Side-chain changes in a nanobody designed against a DUF4288 protein

The target is a DUF4288 domain-containing protein from Bacillales, or possibly one domain of it: MKFYYEFRENEYYALVVVSVEDNDLYTKSHVKAAELYLECVGGESVAGILEEAHPILITEELAFLRVAQDKSAHDICVGDLLKQFQASTDVVLLIDGSLL

The starting binder is a nanobody (VHH): QVQLQESGGGLVQPGGSLRLSCAASGFTFSNYFMSWVRQAPGEGREWVSSIDLKGGFGFYAKSVKGRFTIARDNVKNTLYLLMDSLKSDDTAVYYCAKGLSMLPGNISSWGQGTQVTVSS

A model of the two together, with the target as the first chain:
Amino acid sequence: MKFYYEFRENEYYALVVVSVEDNDLYTKSHVKAAELYLECVGGESVAGILEEAHPILITEELAFLRVAQDKSAHDICVGDLLKQFQASTDVVLLIDGSLL
Amino acid sequence: QVQLQESGGGLVQPGGSLRLSCAASGFTFSNYFMSWVRQAPGEGREWVSSIDLKGGFGFYAKSVKGRFTIARDNVKNTLYLLMDSLKSDDTAVYYCAKGLSMLPGNISSWGQGTQVTVSS
Repeated sequence: MKFYYEFRENEYYALVVVSVEDNDLYTKSHVKAAELYLECVGGESVAGILEEAHPILITEELAFLRVAQDKSAHDICVGDLLKQFQASTDVVLLIDGSLL
Repeated sequence: QVQLQESGGGLVQPGGSLRLSCAASGFTFSNYFMSWVRQAPGEGREWVSSIDLKGGFGFYAKSVKGRFTIARDNVKNTLYLLMDSLKSDDTAVYYCAKGLSMLPGNISSWGQGTQVTVSS
């Protein structure tokens, strides 16, 4: 099951998608999202990332809207963007522009 | 340390084909989106194509869609760009790039590039 997390208030913005199995959704997905943030974006530790600010669980529809509105999506046709978005899991979808 | 080494560029006639390769090291290749970007003389960098972590889905700039094919080999840590029906407008230095996200403009590292020249 996929979960979309927005790290809106940490030093660096990111939107991530993670998959977890079973019904223990918040504990597993929340920590897994912070692990991905640490690996790909930065930070000292998972605990430090989560202490700095809580990532916000958002809907798939809102996550796609965020992706589609980003400047970097301009050169991709909407159908291909949607296919890539729907196929994506355990990855960073959007990253803070200051890291580019 | 991230290292990306492009190869396979050269001089080719319009309508010709080339295969570019990029040998990657210094990071877990299979954990990252990979991209090709190009830069023509006097111009900014232009995104060409990107591929997902498993190599199941590639996506392309409108200018190359239908002519170029991106592929990856996660066993050999190698990224490929198969270029067909080449045009003079494809003349550029082509860079292999490690992606920070699914979006093409989100790149952390580049190689040294390989020159592709399309001329009669």

Residues are numbered sequentially along each chain, not by an antibody scheme. The site on the target combines a strand, D90 to I95, with helical residues such as V67, A73, Q84 and F85. The binder's CDR3 lies along the strand, making a backbone hydrogen bond to target V92, while CDR2 covers the area around target Q84. CDR1 reaches target E39, and framework K65 forms a salt bridge with target D80.

Every structure and every effect on binding described here comes from a computational prediction, and none has been measured. Each design alters the working design, which is the best so far and initially the starting nanobody.

The first design is L53P+F57L, in CDR2, where L53 rests on target V91 and F57 on target D80, K83 and Q84. The pair is predicted to be helpful and enters the working design. P53 still touches V91, and L57 keeps K83 and Q84. Proline may stiffen the loop, or leucine may suit the helix surface better, but this comparison cannot separate the two.

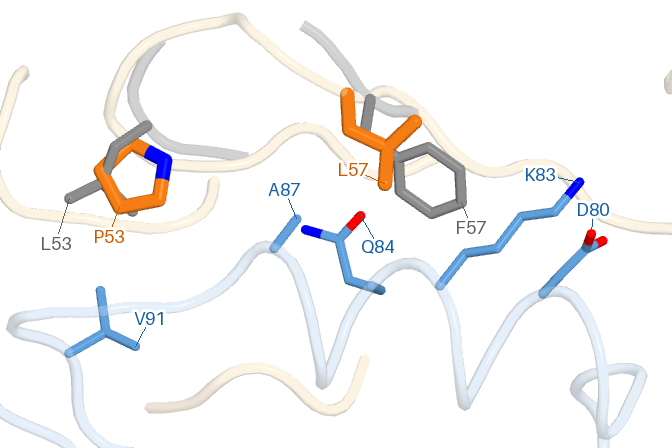
L53P+F57L is shown beside target D80, K83, Q84 and V91, with old side chains gray, new ones orange and target residues blue. In every panel, a dashed line is a polar contact in that particular model; only those that persist from model to model count as bonds in the text.

In CDR3, N106H replaces an asparagine lying against target I95 and L100. Computed binding stays about level, so the change is set aside. Histidine adds a hydrogen bond to target D70 and contact with target L94, but these extra contacts bring no clear gain.

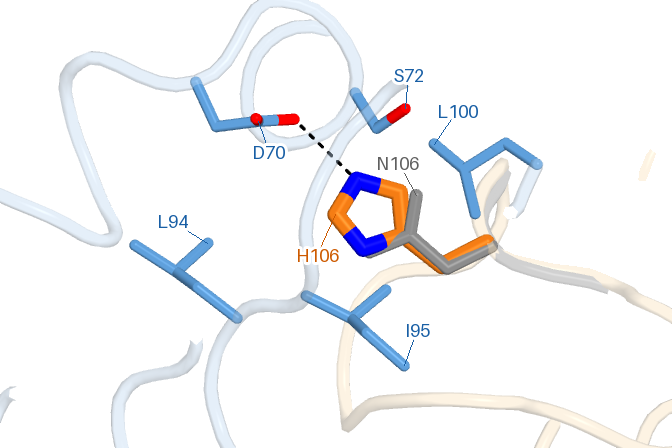
N106H is shown with target D70, L94, I95 and L100.

P53A removes the proline ring that sits on target V91. It is predicted to be harmless but no improvement, and P53 stays. Alanine touches the same valine, which suggests that a small nonpolar side chain is enough here without proline's rigidity.

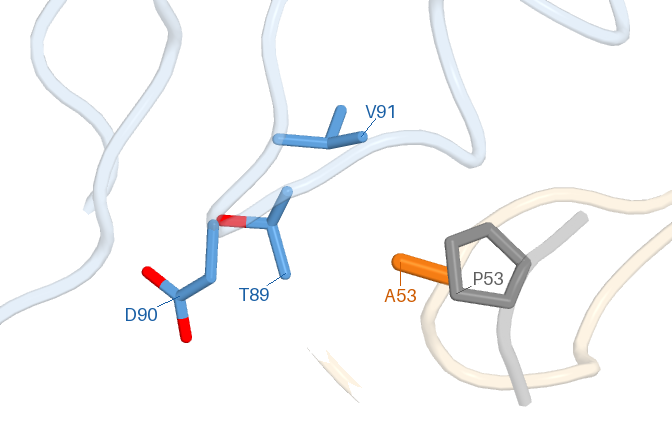
P53A appears beside target T89, D90 and V91.

L103M alters a CDR3 leucine that contacts target D70, S72, A73 and L94. The design comes out ahead in the prediction, and M103 is carried forward. Methionine keeps most of these neighbors and also reaches target V67 and L81. Its longer, unbranched side chain probably extends farther into the hydrophobic space between helices and strand.

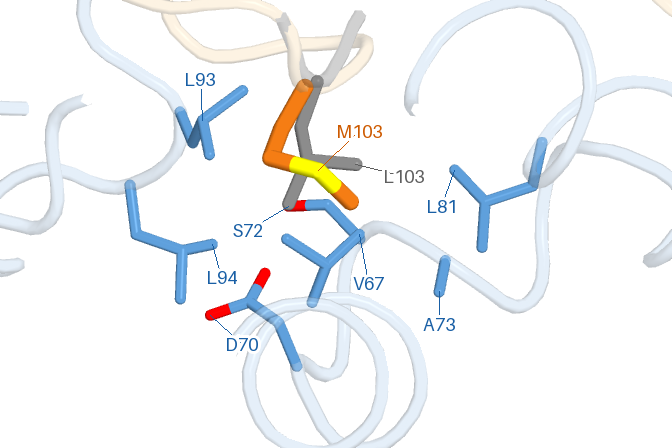
L103M is drawn among target V67, A73, L81 and L94.

With M103 in place, N106H again replaces the asparagine next to target I95 and L100. This time it is expected to enhance affinity, and it is kept. Besides its hydrogen bond to target D70, H106 now makes one to the backbone of target I95, and binder S101 gains one to the backbone of target L93. M103 may seat the loop differently, so that the value of histidine depends on its neighbors.

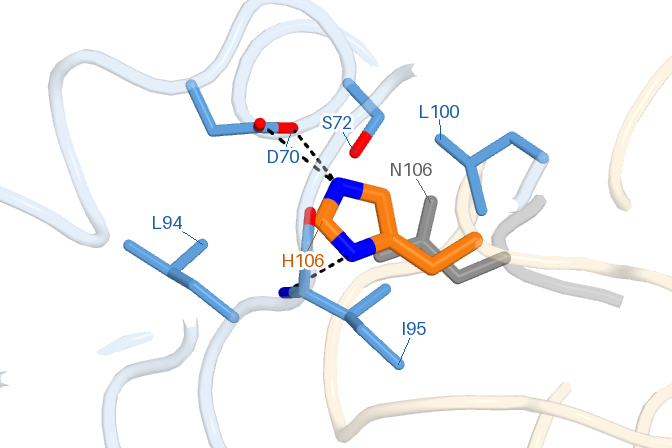
N106H is shown with target D70, S72, L94, I95 and L100.

P53I+M102E changes both the proline on target V91 and a CDR3 methionine nestled among target V67, Q84, F85 and L93. By the model, this design is far less likely to bind, and it is dropped. The binder cannot be placed reliably, so there are no new contacts to interpret. Burying a charge among hydrophobic residues is a plausible cause, although P53I may contribute.

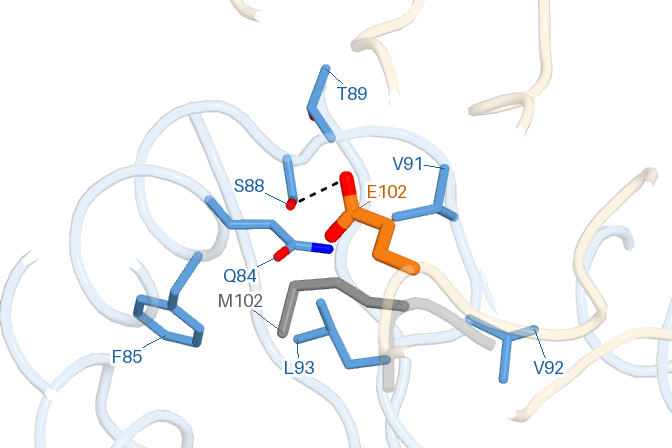
M102E appears with target Q84, F85, V92 and L93.

L57M exchanges the leucine lying on target K83 and Q84. The prediction hardly moves, and L57 remains. Methionine holds both contacts and adds target A87, so this helix surface appears to accept either aliphatic side chain without rewarding extra reach.

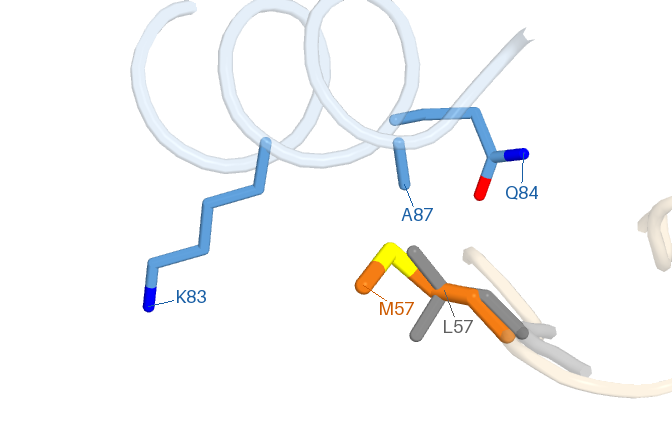
L57M is drawn against target K83, Q84 and A87.

Nearby, F59T takes away an aromatic ring that rests on target I76 and Q84. The change is predicted to be harmless, with no gain to displace F59. Threonine touches the same residues, suggesting that a large ring is unnecessary for this contact.

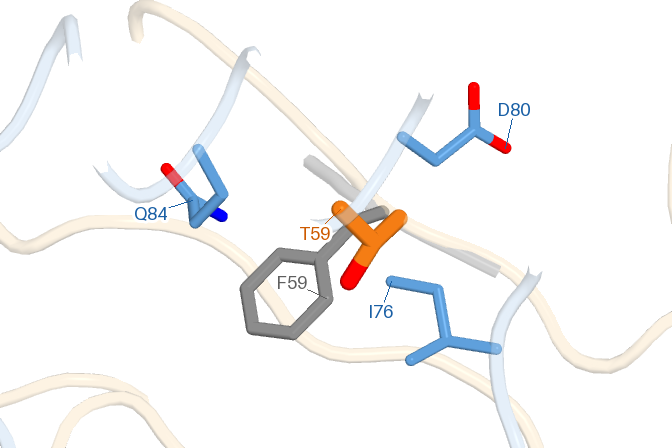
F59T is shown beside target I76, D80 and Q84.

L100Y replaces the binder's CDR3 leucine that meets target I95 and L99. Computed binding goes down, and leucine is retained. Tyrosine keeps both partners, and binder Y32 even gains contacts with target E39 and C40. The contacts do not explain the loss, though a flat ring may fit this patch less well.

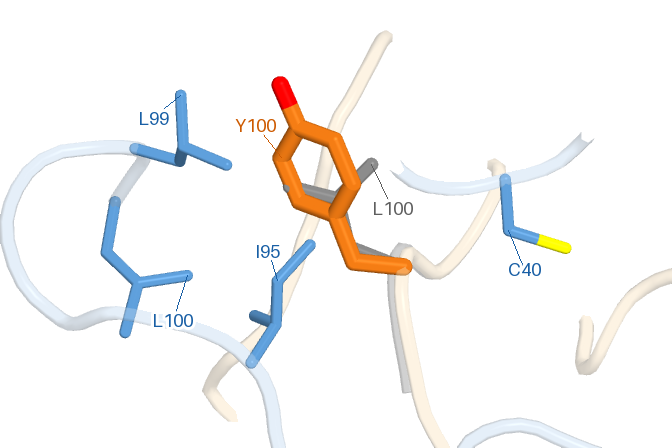
Binder L100Y appears with target C40, I95, L99 and L100.

M103L+G105T alters the methionine touching target V67, D70, A73, L81 and L94, along with a glycine whose backbone hydrogen-bonds to target S72. The pair comes out behind in the prediction and is discarded. T105 also bonds to S72, but L103 falls short of V67 and L81, and the framework loses contact with target D75, I76 and C77. The shorter reach is a likely cause, given the earlier L103M result, while threonine's share is unknown.

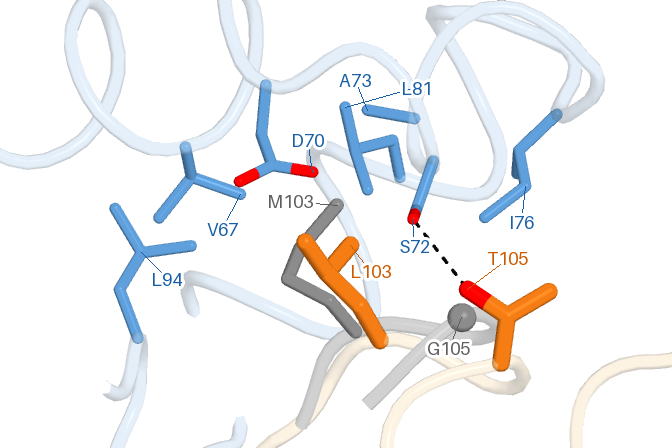
M103L+G105T is drawn with target V67, S72, I76, L81 and L94.

L57F puts the original phenylalanine in place of the leucine on target K83 and Q84. This is expected to reduce affinity, so L57 stays. The ring touches the same residues, so contacts alone give no reason, but it may adapt to the helix less readily than leucine or methionine. The result suggests that F57L contributed to the first design's gain.

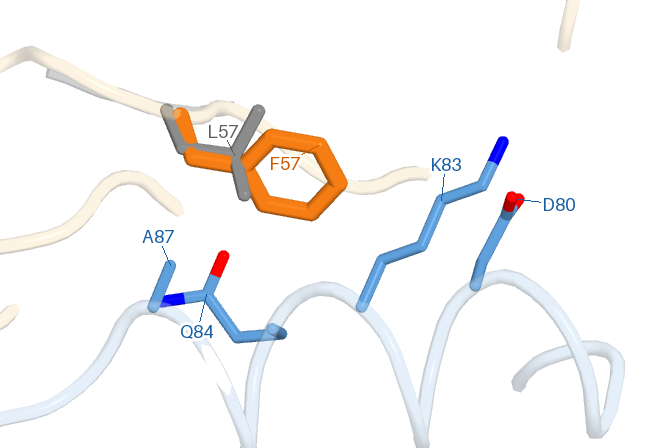
L57F is shown against target D80, K83, Q84 and A87.

G55S adds a side chain to a CDR2 glycine that has no consistent contact with the target. Computed binding goes up, and S55 joins the working design. Serine only grazes target A87, but binder D52 gains a hydrogen bond to target Q84, and binder Y32 engages target E39 and C40. The benefit may be indirect, with the less flexible serine settling the loop.

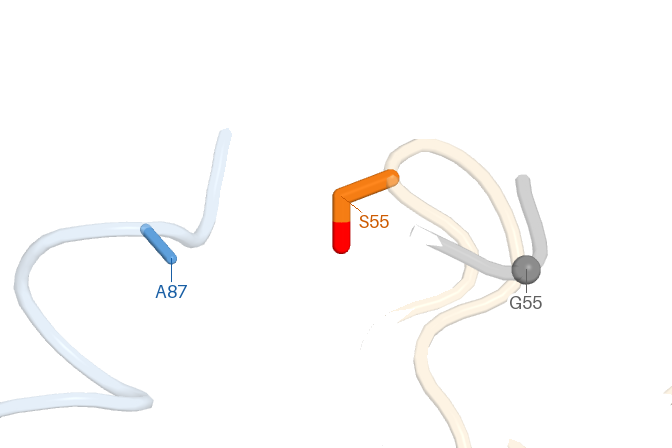
G55S appears near target A87, with the old binder laid onto the new pose.

M103G strips away the side chain that reaches target V67, D70, A73, L81 and L94. It is predicted to be very harmful and is not adopted. Glycine merely brushes target S72 and L93, and the hydrogen bonds from binder S101 and G105 disappear. An unfilled hydrophobic space and a looser CDR3 probably both contribute.

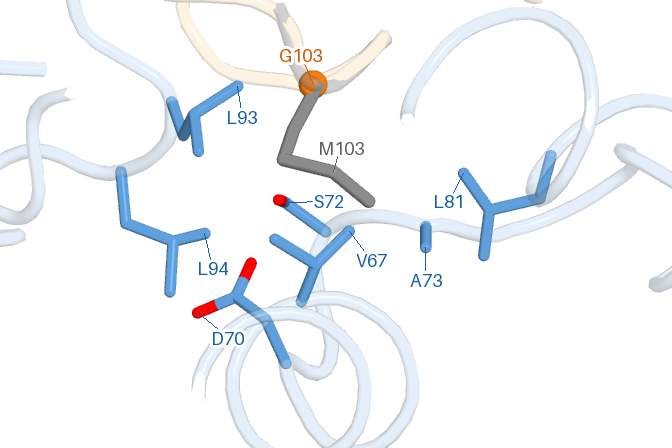
M103G is drawn among target V67, S72, A73, L81, L93 and L94.

In CDR1, Y32H replaces a tyrosine that touches target C40 and hydrogen-bonds to the backbone of target E39. The design comes out about even in the prediction, leaving Y32 in place. Histidine keeps the C40 contact without the hydrogen bond, which suggests that this bond matters little.

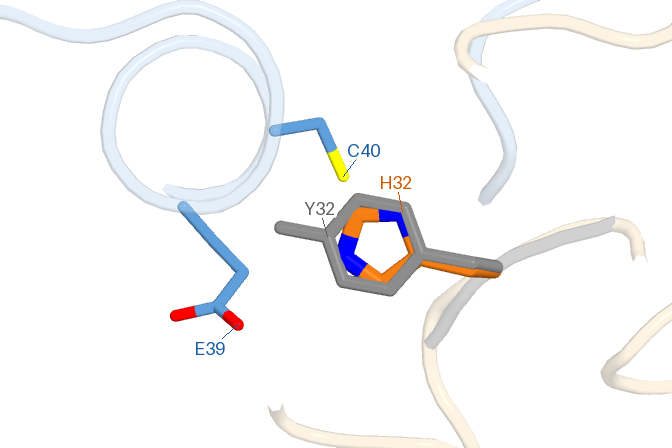
Y32H is shown beside target E39 and C40.

L100F substitutes phenylalanine for the binder leucine on target I95 and L99. The design is less likely to bind, by the model, and is set aside. The ring additionally reaches target L100, but binder S101, P104 and G105 lose contacts with target I95, D75 and S72, respectively. Since both aromatic residues fall behind, shape seems a likelier problem than tyrosine's hydroxyl group.

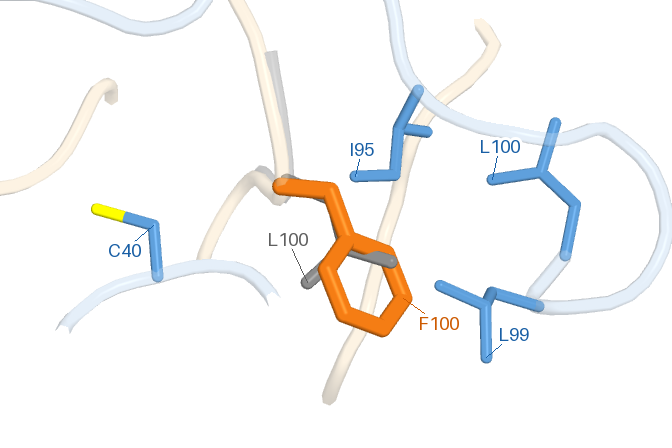
Binder L100F is drawn with target C40, I95, L99 and L100.

M102T shortens the side chain lying among target V67, Q84, F85 and L93. Computed binding goes down sharply, and M102 is retained. Threonine preserves the backbone hydrogen bond with target V92 and adds a bond to the backbone of L93, but it loses V67, Q84 and F85. An extra polar bond apparently cannot replace methionine's hydrophobic filling.

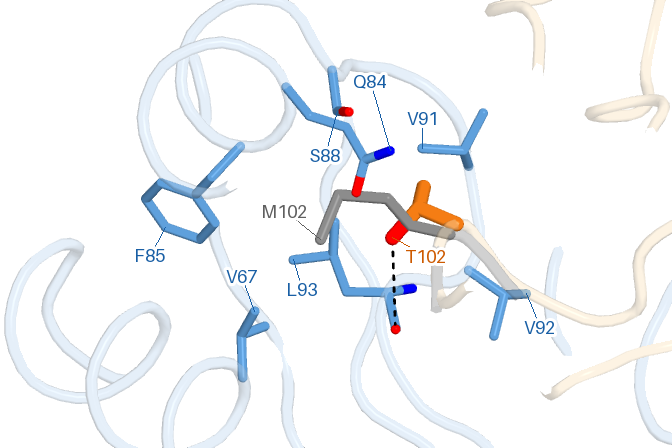
M102T appears among target V67, Q84, F85, V92 and L93.

G99L places leucine at a CDR3 position where glycine makes no lasting contact with the target. The change is predicted to be helpful and is carried forward. Binder L99 has no stable target contact either, so direct packing does not account for the gain. It may restrict the loop or support it from within the nanobody.

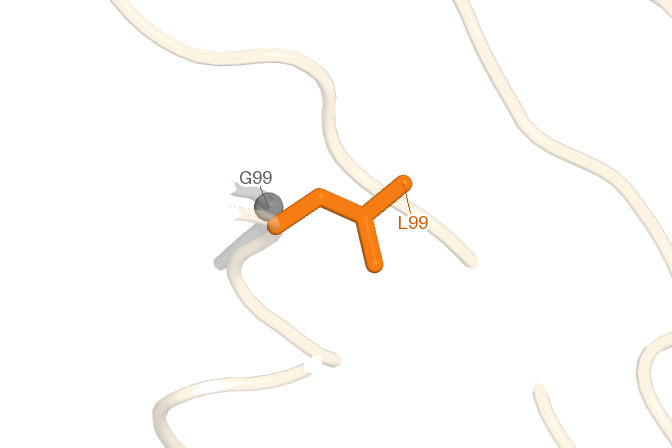
Binder G99L is shown with no target residue close enough to draw.

F59D puts aspartate where phenylalanine rests on target I76 and Q84. The design comes out far behind in the prediction and is rejected. The packing is lost, and the new carboxylate sits close to target D80. Because the small, neutral threonine is tolerated here, repulsion between negative charges is a likelier cause than loss of the ring.

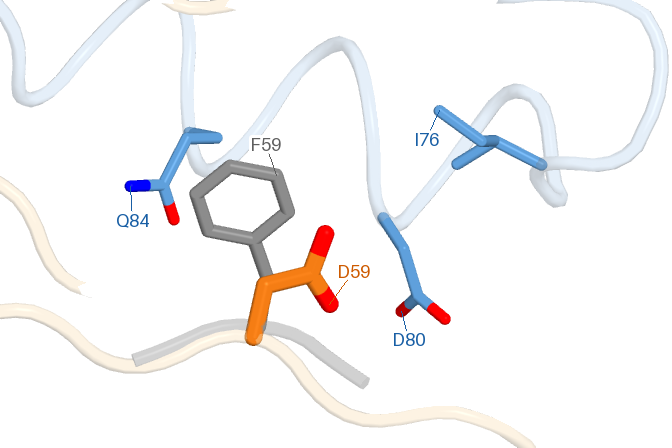
F59D is drawn beside target I76, D80 and Q84.

L100I swaps in an isomer of the binder leucine, which now touches target I95, L99 and L100. It is expected to reduce affinity greatly, so leucine stays. Isoleucine meets the same residues, leaving the size of the loss unexplained by contacts. Branching next to the backbone may disturb CDR3, consistent with the sensitivity to shape suggested by the aromatic residues.

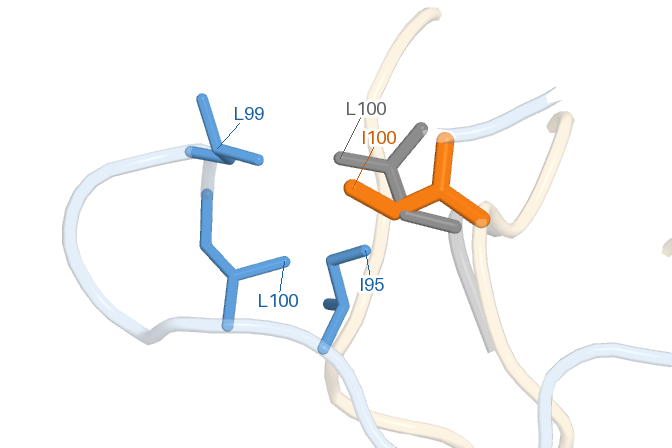
Binder L100I appears with target I95, L99 and L100.

The best design overall carries L53P+G55S+F57L+G99L+L103M+N106H. It comes out far ahead of the starting nanobody in the prediction, and its interface is modelled with confidence.

Its sequence is: QVQLQESGGGLVQPGGSLRLSCAASGFTFSNYFMSWVRQAPGEGREWVSSIDPKSGLGFYAKSVKGRFTIARDNVKNTLYLLMDSLKSDDTAVYYCAKLLSMMPGHISSWGQGTQVTVSS

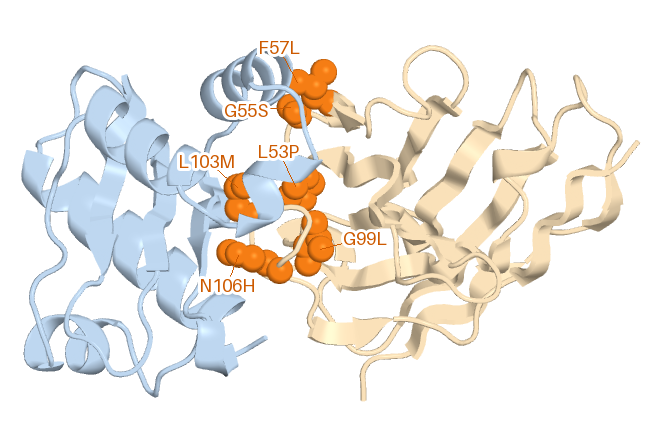
The final complex is shown with the target pale blue, the binder pale orange and the side chains that differ from the start as orange spheres.

Against this target, the predictions favor a CDR3 that hydrogen-bonds along the strand at target V92 and L93 while filling the adjacent hydrophobic space with long, flexible side chains. Binder M102 reaches target V67 and F85, and binder M103 reaches target V67 and L81. Binder position 100 does best with leucine, and H106, in the presence of M103, adds hydrogen bonds to target D70 and I95. Binder S55 and L99 are favored over glycine, perhaps because they shape their loops.

CDR2 is more permissive, accepting proline or alanine at 53, leucine or methionine at 57, and phenylalanine or threonine at 59. The predictions disfavor shorter side chains at binder positions 102 and 103, probably a charge at 102, aromatic rings at 57 and 100, isoleucine at 100, and a negative charge at 59 beside target D80.